# Reading an antibody interface with a DUF4031 protein, one edit at a time

We start with an antibody Fv, made of a VH and a VL chain, sitting against a largely helical face of a DUF4031 domain-containing protein from Pseudomonadota. Every complex here is a computed model, and every binding outcome is a prediction drawn from it.

The target: MTVYVDRPRWRLGRMVMCHMAADSIPELHAMAEALGVRRWFQDKPGRPHYDISKATRARAVALGAREVSSRALIEALQRANK

The starting design: VH: EVQLVQSGAEVKKPGESLKISCKGSGYTFTKYIIGWVRQMPGKGLEWMGMIFPGDSFTRYSPSFQGQVTISADKSITTAYLQWSSLKASDTAMYYCARFDNGDGINAFAPWGQGTLVTVSS VL: DIVMTQTPLSSPVTLGQPASISCRSSQSLQRSNGDNDLSWLQQRPGQPPRLLIYKGSNRYSGVPDRFSGSGAGTDFTLKISRVEAEDVGVYYCMQTRLFPPTFGGGTKVEIK

Predicted complex (target, then binder):
Amino acid sequence: MTVYVDRPRWRLGRMVMCHMAADSIPELHAMAEALGVRRWFQDKPGRPHYDISKATRARAVALGAREVSSRALIEALQRANK
Amino acid sequence: EVQLVQSGAEVKKPGESLKISCKGSGYTFTKYIIGWVRQMPGKGLEWMGMIFPGDSFTRYSPSFQGQVTISADKSITTAYLQWSSLKASDTAMYYCARFDNGDGINAFAPWGQGTLVTVSS
Amino acid sequence: DIVMTQTPLSSPVTLGQPASISCRSSQSLQRSNGDNDLSWLQQRPGQPPRLLIYKGSNRYSGVPDRFSGSGAGTDFTLKISRVEAEDVGVYYCMQTRLFPPTFGGGTKVEIK
């Protein structure tokens, strides 16, 4: 499967956030489009991802995103960089 | 067994409101997307929109945005499709279907049996 | 939106003979891992749609092995190796690669 979310461990104000990454940028953006999420894309070299809330994470899982550890998400980002 | 059971056929006049239902069973209702599909008489399938019942998040096809309202009541595992003012052109069969995301399936199964809506003077 | 084009519109077939249905998408349905977000649906007369094939080529649970899907990217085919009377109906391809999901126009399979 090509889209991944990690555990919601990061704070942004009162929200607890997680990361959403994918095997490729097109697949990452396709999931974001289905979620209606256009903000919080972090276009960092080697680390393209979205920062998403717990609620958005649950929706992403319903749309087929795979729940992974933060280590596995970093490995997915490294694969997408190749 | 995963099932979606829809409400019965409706005969309505233009301008009337209508709310049809799709009751899910045999699975965790709040974890799966429900989509709605229209089939006009003698025509193909058209995707209308979807709901994630866990938090009532909805998305609509552009063709249906503002035309219908999709909602859910998770306490009775039921999704709804609703019109505030029916038109004769709303005459169609309406299906609900569950999005099966398991292990990359990424397809709609199962489908409800359909609800025929007839709108005529 | 991704446009899905099916051919033929109608496929009259002699019982026991094969049928072949084509579906073309306006954009690739293939993911980076090679999977294709293309499904095939069967709608028998008076019945709801039924999932036959997912990911372009995988038979869904309970689907007879006379149904097979092939293709990748933008070109996909559904084949019925030996058409039976119960296979009469309309077949749709459907993409779930990009929001919103979209359907092909349908192909009617009927017995001559």
């Amino acid at each position: 499967m090509t889209v991944y979310v990690d555990r919601p461990r990061w704070r942004l104000g009162r929200m607890v956030m997680c990361h959403m990454a994918a095997d490729s940028i097109p697949e990452l953006h396709a999931m974001a489009e289905a979620l209606g999420v256009r903000r919080w894309f972090q276009d960092k070299p080697g680390r393209p991802h979205y920062d998403i809330s717990k609620a958005t994470r649950a929706r992403a899982v319903a749309l087929g995103a795979r729940e992974v550890s933060s280590r596995a998400l970093i490995e997915a980002l490294q694969r997408a960089n190749k | 067994e995963v099932q979606l059971v829809q409400s019965g056929a409706e005969v309505k006049k233009p301008g009337e409101s209508l709310k049809i239902s799709c009751k899910g069973s045999g699975y965790t209702f709040t974890k799966y997307i429900i989509g709605w599909v229209r089939q006009m008489p003698g025509k193909g399938l058209e995707w209308m929109g979807m709901i994630f019942p866990g938090d009532s998040f909805t998305r609509y096809s552009p063709s249906f945005q503002g035309q219908v309202t999709i909602s859910a009541d998770k306490s009775i595992t039921t999704a709804y499709l609703q019109w505030s003012s029916l038109k004769a052109s709303d005459t169609a069969m309406y299906y609900c279907a569950r999005f099966d995301n398991g292990d990359g399936i990424n397809a709609f199964a199962p489908w409800g049996q359909g609800t025929l809506v007839t709108v005529s003077s | 939106d991704i446009v899905m084009t099916q051919t033929p519109l109608s496929s009259p077939v002699t019982l026991g003979q094969p049928a072949s249905i084509s579906c073309r998408s306006s954009q690739s349905l293939q993911r980076s891992n090679g999977d294709n977000d293309l499904s095939w649906l069967q709608q028998r007369p008076g019945q709801p749609p039924r999932l036959l094939i997912y990911k372009g080529s995988n038979r869904y649970s309970g689907v007879p092995d006379r149904f097979s899907g092939s293709g990748a990217g933008t070109d996909f085919t559904l084949k019925i190796s030996r058409v039976e009377a119960e296979d009469v109906g309309v077949y749709y391809c459907m993409q779930t690669r990009l929001f919103p999901p979209t359907f092909g126009g349908g192909t009617k399979v009927e017995i001559k």

Numbering runs sequentially along each chain, without an antibody scheme. The VH loops gather around the target helix carrying Ala58, Arg59, Ala62 and Leu63, and CDR-H2 also reaches across to target Glu33, Ala34 and Leu35. On the VL side, CDR-L1 meets the target's N-terminus and Glu27, while CDR-L3 rests on its Ala30 and Ala34. Keep in mind that VH and the target each have an Arg59.

## Step 1: VH arginine 59 to phenylalanine

In CDR-H2, VH Arg59 hydrogen-bonds to the backbone of target Glu33 and Ala34 and forms a salt bridge with Glu33. With phenylalanine, the predicted effect is strongly negative, and we keep the starting design. The model finds no reliable placement for this variant, plausibly because a phenyl ring offers neither hydrogen-bond donors nor charge.

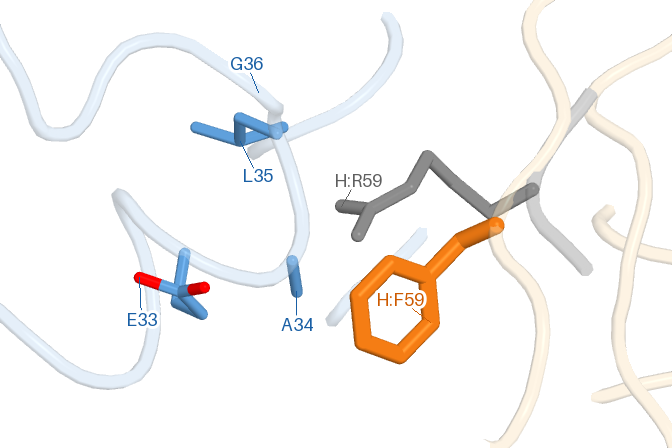
VH arginine 59 (gray) to phenylalanine (orange), with target Glu33, Ala34, Leu35 and Gly36 in blue. These views use one predicted model apiece and draw its polar contacts as dashes; the description keeps to bonds found in a majority of the models.

## Step 2: VH aspartate 55 to glutamate

VH Asp55, also in CDR-H2, makes a salt bridge with target Arg59. Glutamate is computed to be highly unfavorable, so aspartate stays. The resulting pose is too uncertain to read, but since the charge is unchanged, the extra methylene may put the carboxylate in the wrong place.

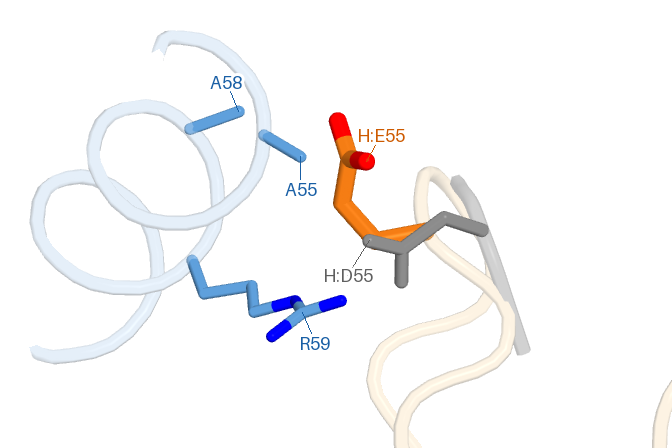
VH aspartate 55 to glutamate, overlaid on the earlier pose, with target Ala55, Ala58 and Arg59.

## Step 3: VH isoleucine 33 to tryptophan

In CDR-H1, VH Ile33 rests against target Ala62 and Leu63. The predicted effect of tryptophan is strongly positive, and this becomes the best design so far. Trp33 keeps both contacts, lies against target Arg59 and hydrogen-bonds to its backbone. The indole probably suits this spot because it combines a broad nonpolar face with an NH donor.

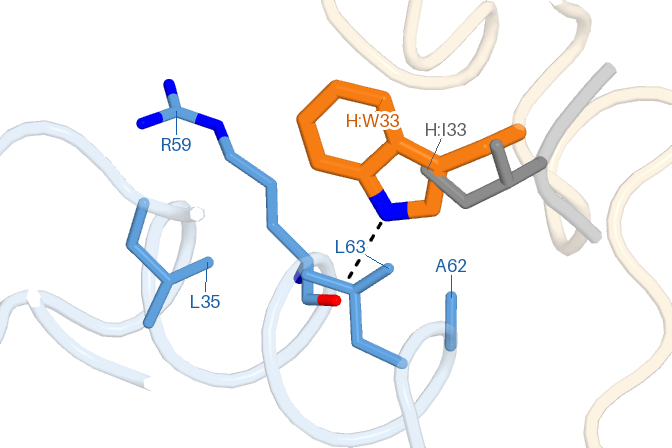
VH isoleucine 33 to tryptophan, with target Leu35, Arg59, Ala62 and Leu63.

## Step 4: VH phenylalanine 52 to glutamine

VH Phe52 in CDR-H2 covers target Ala58, Arg59 and Ala62. Putting glutamine there has a large negative predicted effect, and we set it aside. No dependable pose emerges. Two alanines and the stem of an arginine make a mostly nonpolar patch, which likely suits a ring better than a flexible amide.

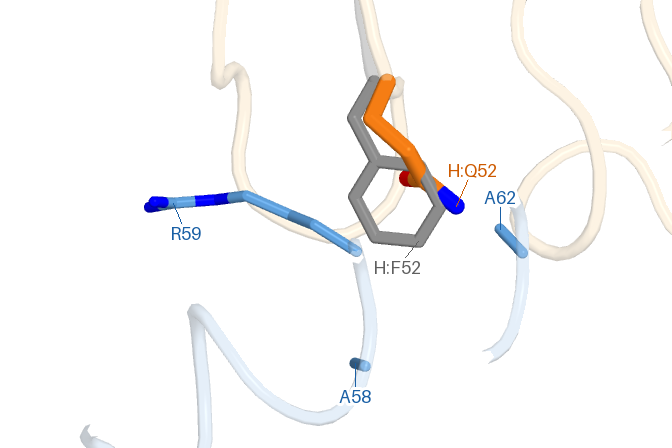
VH phenylalanine 52 to glutamine, overlaid on the earlier pose, with target Ala58, Arg59 and Ala62.

## Step 5: VH phenylalanine 57 to isoleucine

Further along CDR-H2, VH Phe57 touches both target Leu35 and target Arg59. The edit is computed to be unfavorable, so phenylalanine remains. Isoleucine still meets the arginine but loses the leucine. Being hydrophobic is apparently not enough without the reach to span both.

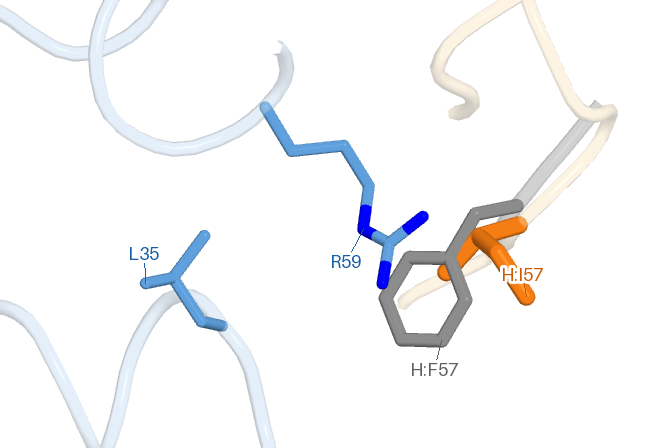
VH phenylalanine 57 to isoleucine, with target Leu35 and Arg59.

## Step 6: VH tryptophan 33 to valine

VH Trp33 lies against target Arg59, Ala62 and Leu63 and bonds to the arginine's backbone. For valine the predicted effect is negative, and we keep tryptophan. Val33 contacts only target Leu63, which VH Met50 now touches as well. That seems a poor exchange for the hydrogen bond and the wider coverage of the helix.

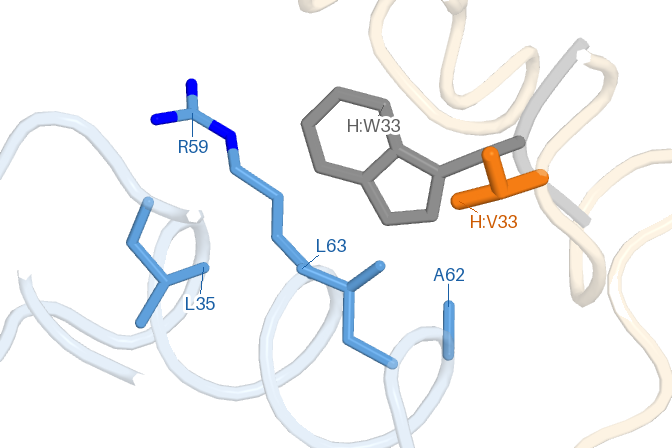
VH tryptophan 33 to valine, with target Leu35, Arg59, Ala62 and Leu63.

## Step 7: VH phenylalanine 57 to glutamate

We return to VH Phe57, the ring spanning target Leu35 and Arg59. Glutamate is computed to be very unfavorable and is dropped. The model cannot place this variant with confidence. An acid might seem a natural partner for the target's arginine, but it gives up nonpolar surface and may also repel nearby VH Asp55.

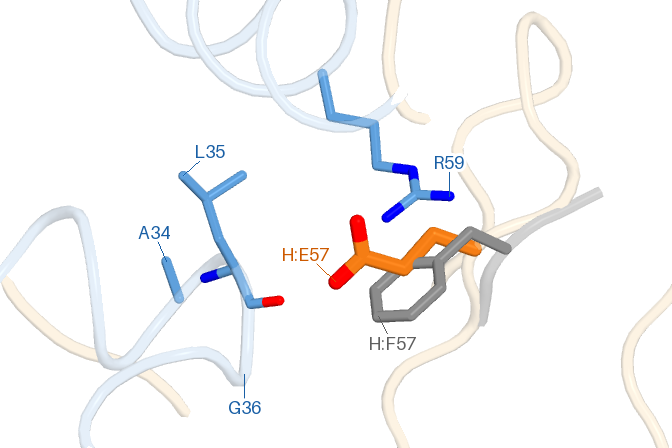
VH phenylalanine 57 to glutamate, overlaid on the earlier pose, with target Ala34, Leu35, Gly36 and Arg59.

## Step 8: VH phenylalanine 52 to arginine

Here arginine replaces the ring that sits over target Ala58, Arg59 and Ala62. The predicted effect is sharply negative, so VH Phe52 stays. Without a trustworthy pose we can only infer the cause: as with glutamine, the aromatic face is gone, and now a positive charge would also approach the target's own arginine.

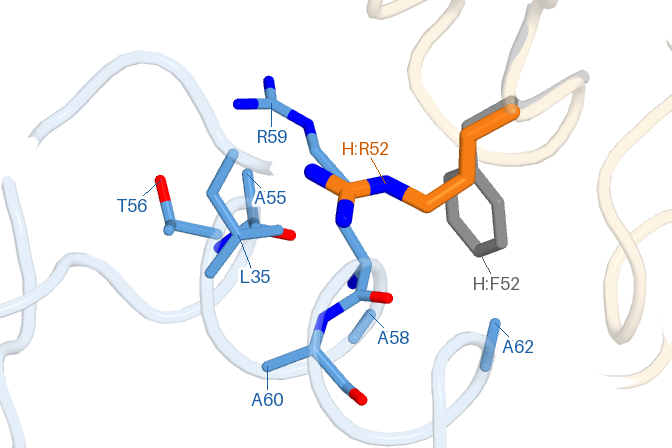
VH phenylalanine 52 to arginine, overlaid on the earlier pose, with target residues including Ala58, Arg59 and Ala62.

## Step 9: VL serine 32 to isoleucine

Over in CDR-L1, VL Ser32 uses its backbone to hydrogen-bond with target Glu27. Isoleucine is computed to be unfavorable, and serine is retained. Ile32 preserves that bond and adds packing against target Thr2 and Glu27, so the contacts do not explain the result. Perhaps a bulky hydrophobic group is ill suited to this polar edge.

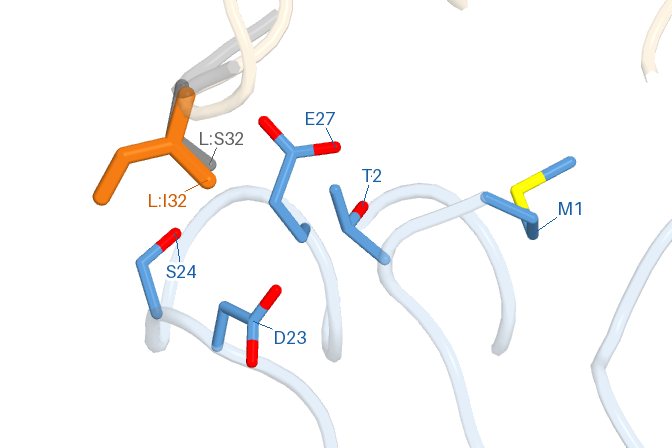
VL serine 32 to isoleucine, with target Met1, Thr2, Asp23, Ser24 and Glu27.

## Step 10: VH aspartate 55 to threonine

VH Asp55 pairs its negative charge with target Arg59. With threonine, we get a strongly negative predicted effect, and the best design so far is unchanged. The pose is unresolved. Threonine is about the size of aspartate but neutral, so the missing salt bridge is the likely cost.

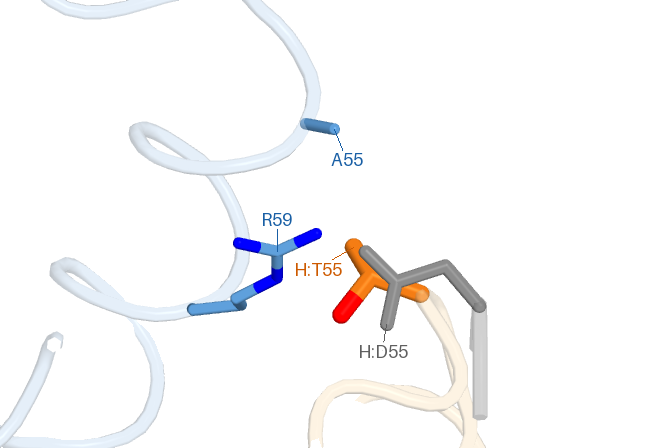
VH aspartate 55 to threonine, overlaid on the earlier pose, with target Ala55 and Arg59.

## Step 11: VH asparagine 101 to glycine

In CDR-H3, VH Asn101 hydrogen-bonds to the backbone of target Val61 and Ala62 and leans on Ala62. Glycine is computed to be favorable, and it joins VH Trp33 in the best design so far. Yet Gly101 only grazes target Ala62, Leu63 and Gly64, so the contacts cannot account for the gain. Glycine may let the loop settle with less strain at the end of the helix.

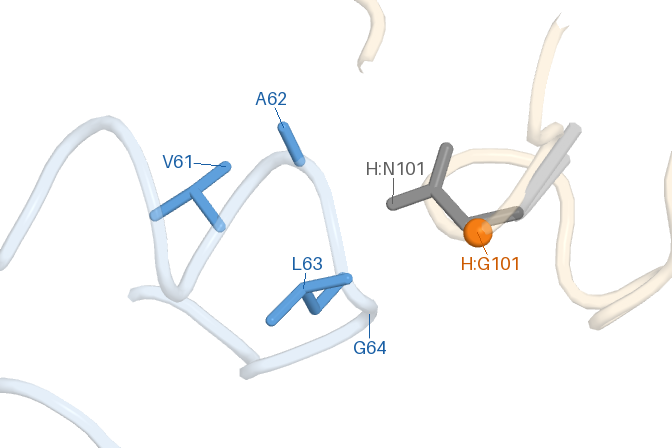
VH asparagine 101 to glycine, with target Val61, Ala62, Leu63 and Gly64.

## Step 12: VH arginine 59 to tryptophan

At this point, VH Arg59 holds the backbone of target Glu33 and Ala34 through hydrogen bonds. Tryptophan's predicted effect is strongly negative, so arginine stays. The indole hardly meets either residue.

Elsewhere, VH Asp55 gains packing against target Arg59, and VH Phe57 against target Gly36. VL Ser32 trades its bonds to target Glu27 for one to Asp23, and VL Arg31 loses its bond to target Thr2. Losing the backbone anchor appears to disturb both chains.

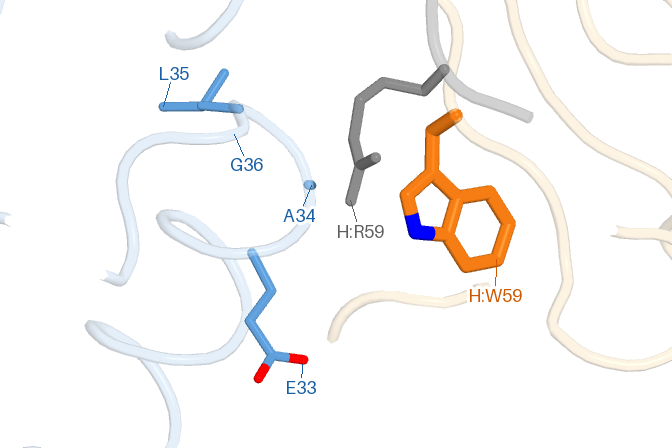
VH arginine 59 to tryptophan, with target Glu33, Ala34, Leu35 and Gly36.

## Step 13: VH glycine 102 to arginine

VH Gly102 in CDR-H3 just brushes target Val61, Ala62 and Gly64. The predicted effect of arginine is about neutral, and we do not carry it forward. Arg102 settles against target Val61 and Ala62, and VL Arg97 gains a salt bridge with target Glu27. Those additions may be offset by the cost of ordering a long side chain.

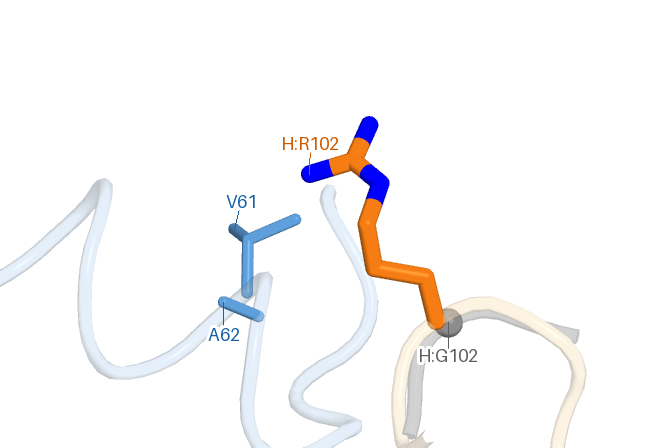
VH glycine 102 to arginine, with target Val61 and Ala62.

## Step 14: VH aspartate 55 to tyrosine

Now tyrosine takes the place of VH Asp55, the salt-bridge partner of target Arg59. This is computed to be highly unfavorable, and aspartate remains. No convincing pose is found. Aromatic rings can stack on arginine, but alongside glutamate and threonine, this result suggests that the position needs both a short side chain and a negative charge.

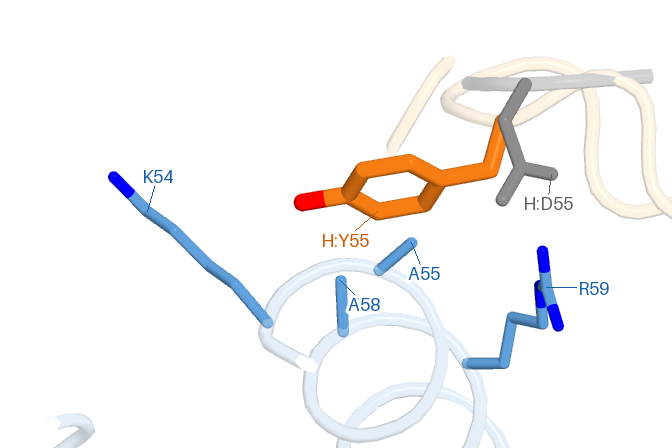
VH aspartate 55 to tyrosine, overlaid on the earlier pose, with target Lys54, Ala55, Ala58 and Arg59.

## Step 15: VH arginine 59 to lysine

VH Arg59 donates hydrogen bonds to the backbone of target Glu33 and Ala34. With lysine, the predicted effect is negative, and we keep arginine. Lys59 bonds to the Glu33 backbone and forms a salt bridge with its side chain, but merely rests against Ala34. VL Phe99 also loses contact with target Glu33. The likely lesson is that charge alone cannot replace a guanidinium group that engages both backbone positions.

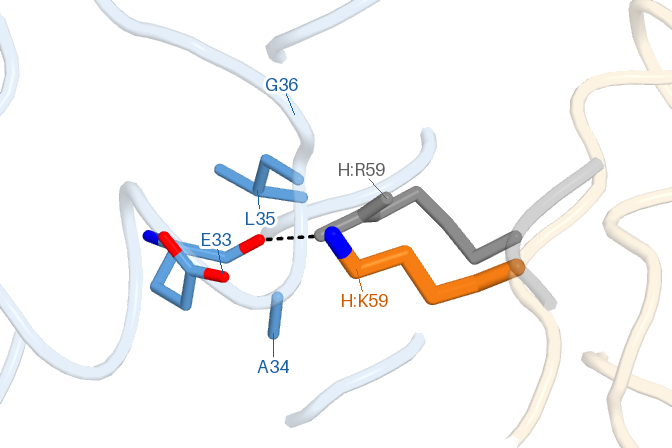
VH arginine 59 to lysine, with target Glu33, Ala34, Leu35 and Gly36.

## Step 16: VH asparagine 106 to tryptophan

VH Asn106 in CDR-H3 makes only glancing contact with target Leu63. The edit is computed to be strongly unfavorable and is left behind. Trp106 does press against that leucine, and VL Arg97 gains a salt bridge with target Glu27, while VL Arg31 loses its hydrogen bond to target Thr2. These changes hardly explain so large an effect, though the indole may crowd the neighboring loops.

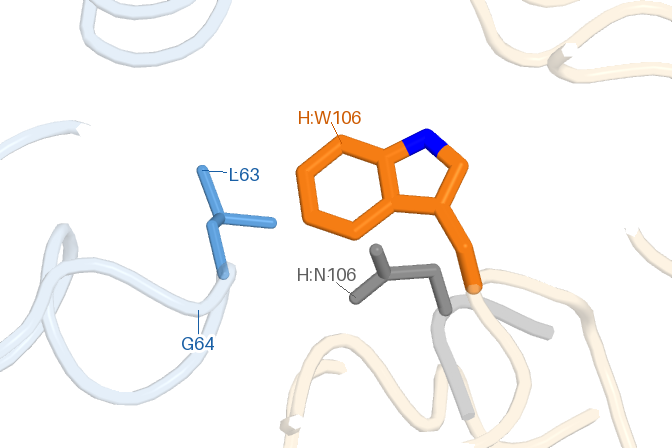
VH asparagine 106 to tryptophan, with target Leu63 and Gly64.

## Step 17: VH phenylalanine 52 to glutamine

With VH Gly101 now in place, VH Phe52 still covers target Ala58, Arg59 and Ala62. The predicted effect of glutamine is strongly negative, as in step 4, so phenylalanine stays. Again the model settles on no reliable pose, suggesting that the change in CDR-H3 has not relieved the need for this ring.

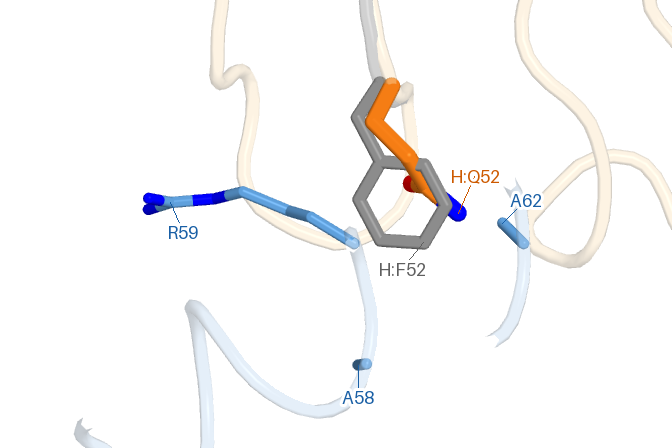
VH phenylalanine 52 to glutamine, overlaid on the earlier pose, with target Ala58, Arg59 and Ala62.

## What this target wants from a binder

The best design overall carries two edits, VH isoleucine 33 to tryptophan and VH asparagine 101 to glycine. Relative to the start, their combined predicted effect is strongly positive, and the interface is modeled with confidence.

The final design: VH: EVQLVQSGAEVKKPGESLKISCKGSGYTFTKYWIGWVRQMPGKGLEWMGMIFPGDSFTRYSPSFQGQVTISADKSITTAYLQWSSLKASDTAMYYCARFDGGDGINAFAPWGQGTLVTVSS VL: DIVMTQTPLSSPVTLGQPASISCRSSQSLQRSNGDNDLSWLQQRPGQPPRLLIYKGSNRYSGVPDRFSGSGAGTDFTLKISRVEAEDVGVYYCMQTRLFPPTFGGGTKVEIK

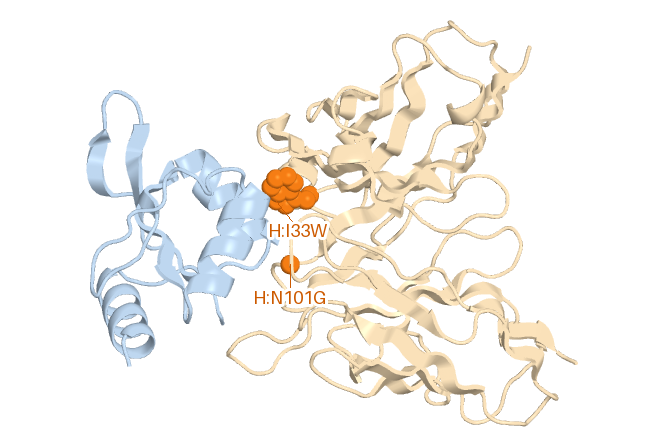
The whole final complex, with the target pale blue, the binder pale orange and the side chains that differ from the start as orange spheres.

The predictions favor surrounding target Arg59 and its nonpolar neighbors with aromatic rings. VH Trp33 covers the helix and bonds to its backbone, VH Phe52 lies over the alanines, and VH Phe57 reaches to target Leu35. They also favor two precise polar partners: aspartate at VH 55 for target Arg59, and arginine at VH 59 for the backbone of target Glu33 and Ala34.

In CDR-H3, glycine is preferred to asparagine at VH 101, and in CDR-L1, serine is preferred to isoleucine at VL 32, beside target Glu27. The remaining contacts are untested by edits: VH Phe99 on target Leu63, VL Arg31 and Asn33 on target Thr2, VL Leu98 on target Ala30, and VL Phe99 on target Glu33 and Ala34.

The predictions argue against smaller aliphatic residues at VH 33 and 57, polar or charged replacements for the rings at VH 52 and 57, and tryptophan's bulk at VH 106. Even swaps that preserve charge are disfavored at VH 55 and 59. On this surface, predicted binding seems to depend more on the shape and reach of each side chain than on simply adding contacts.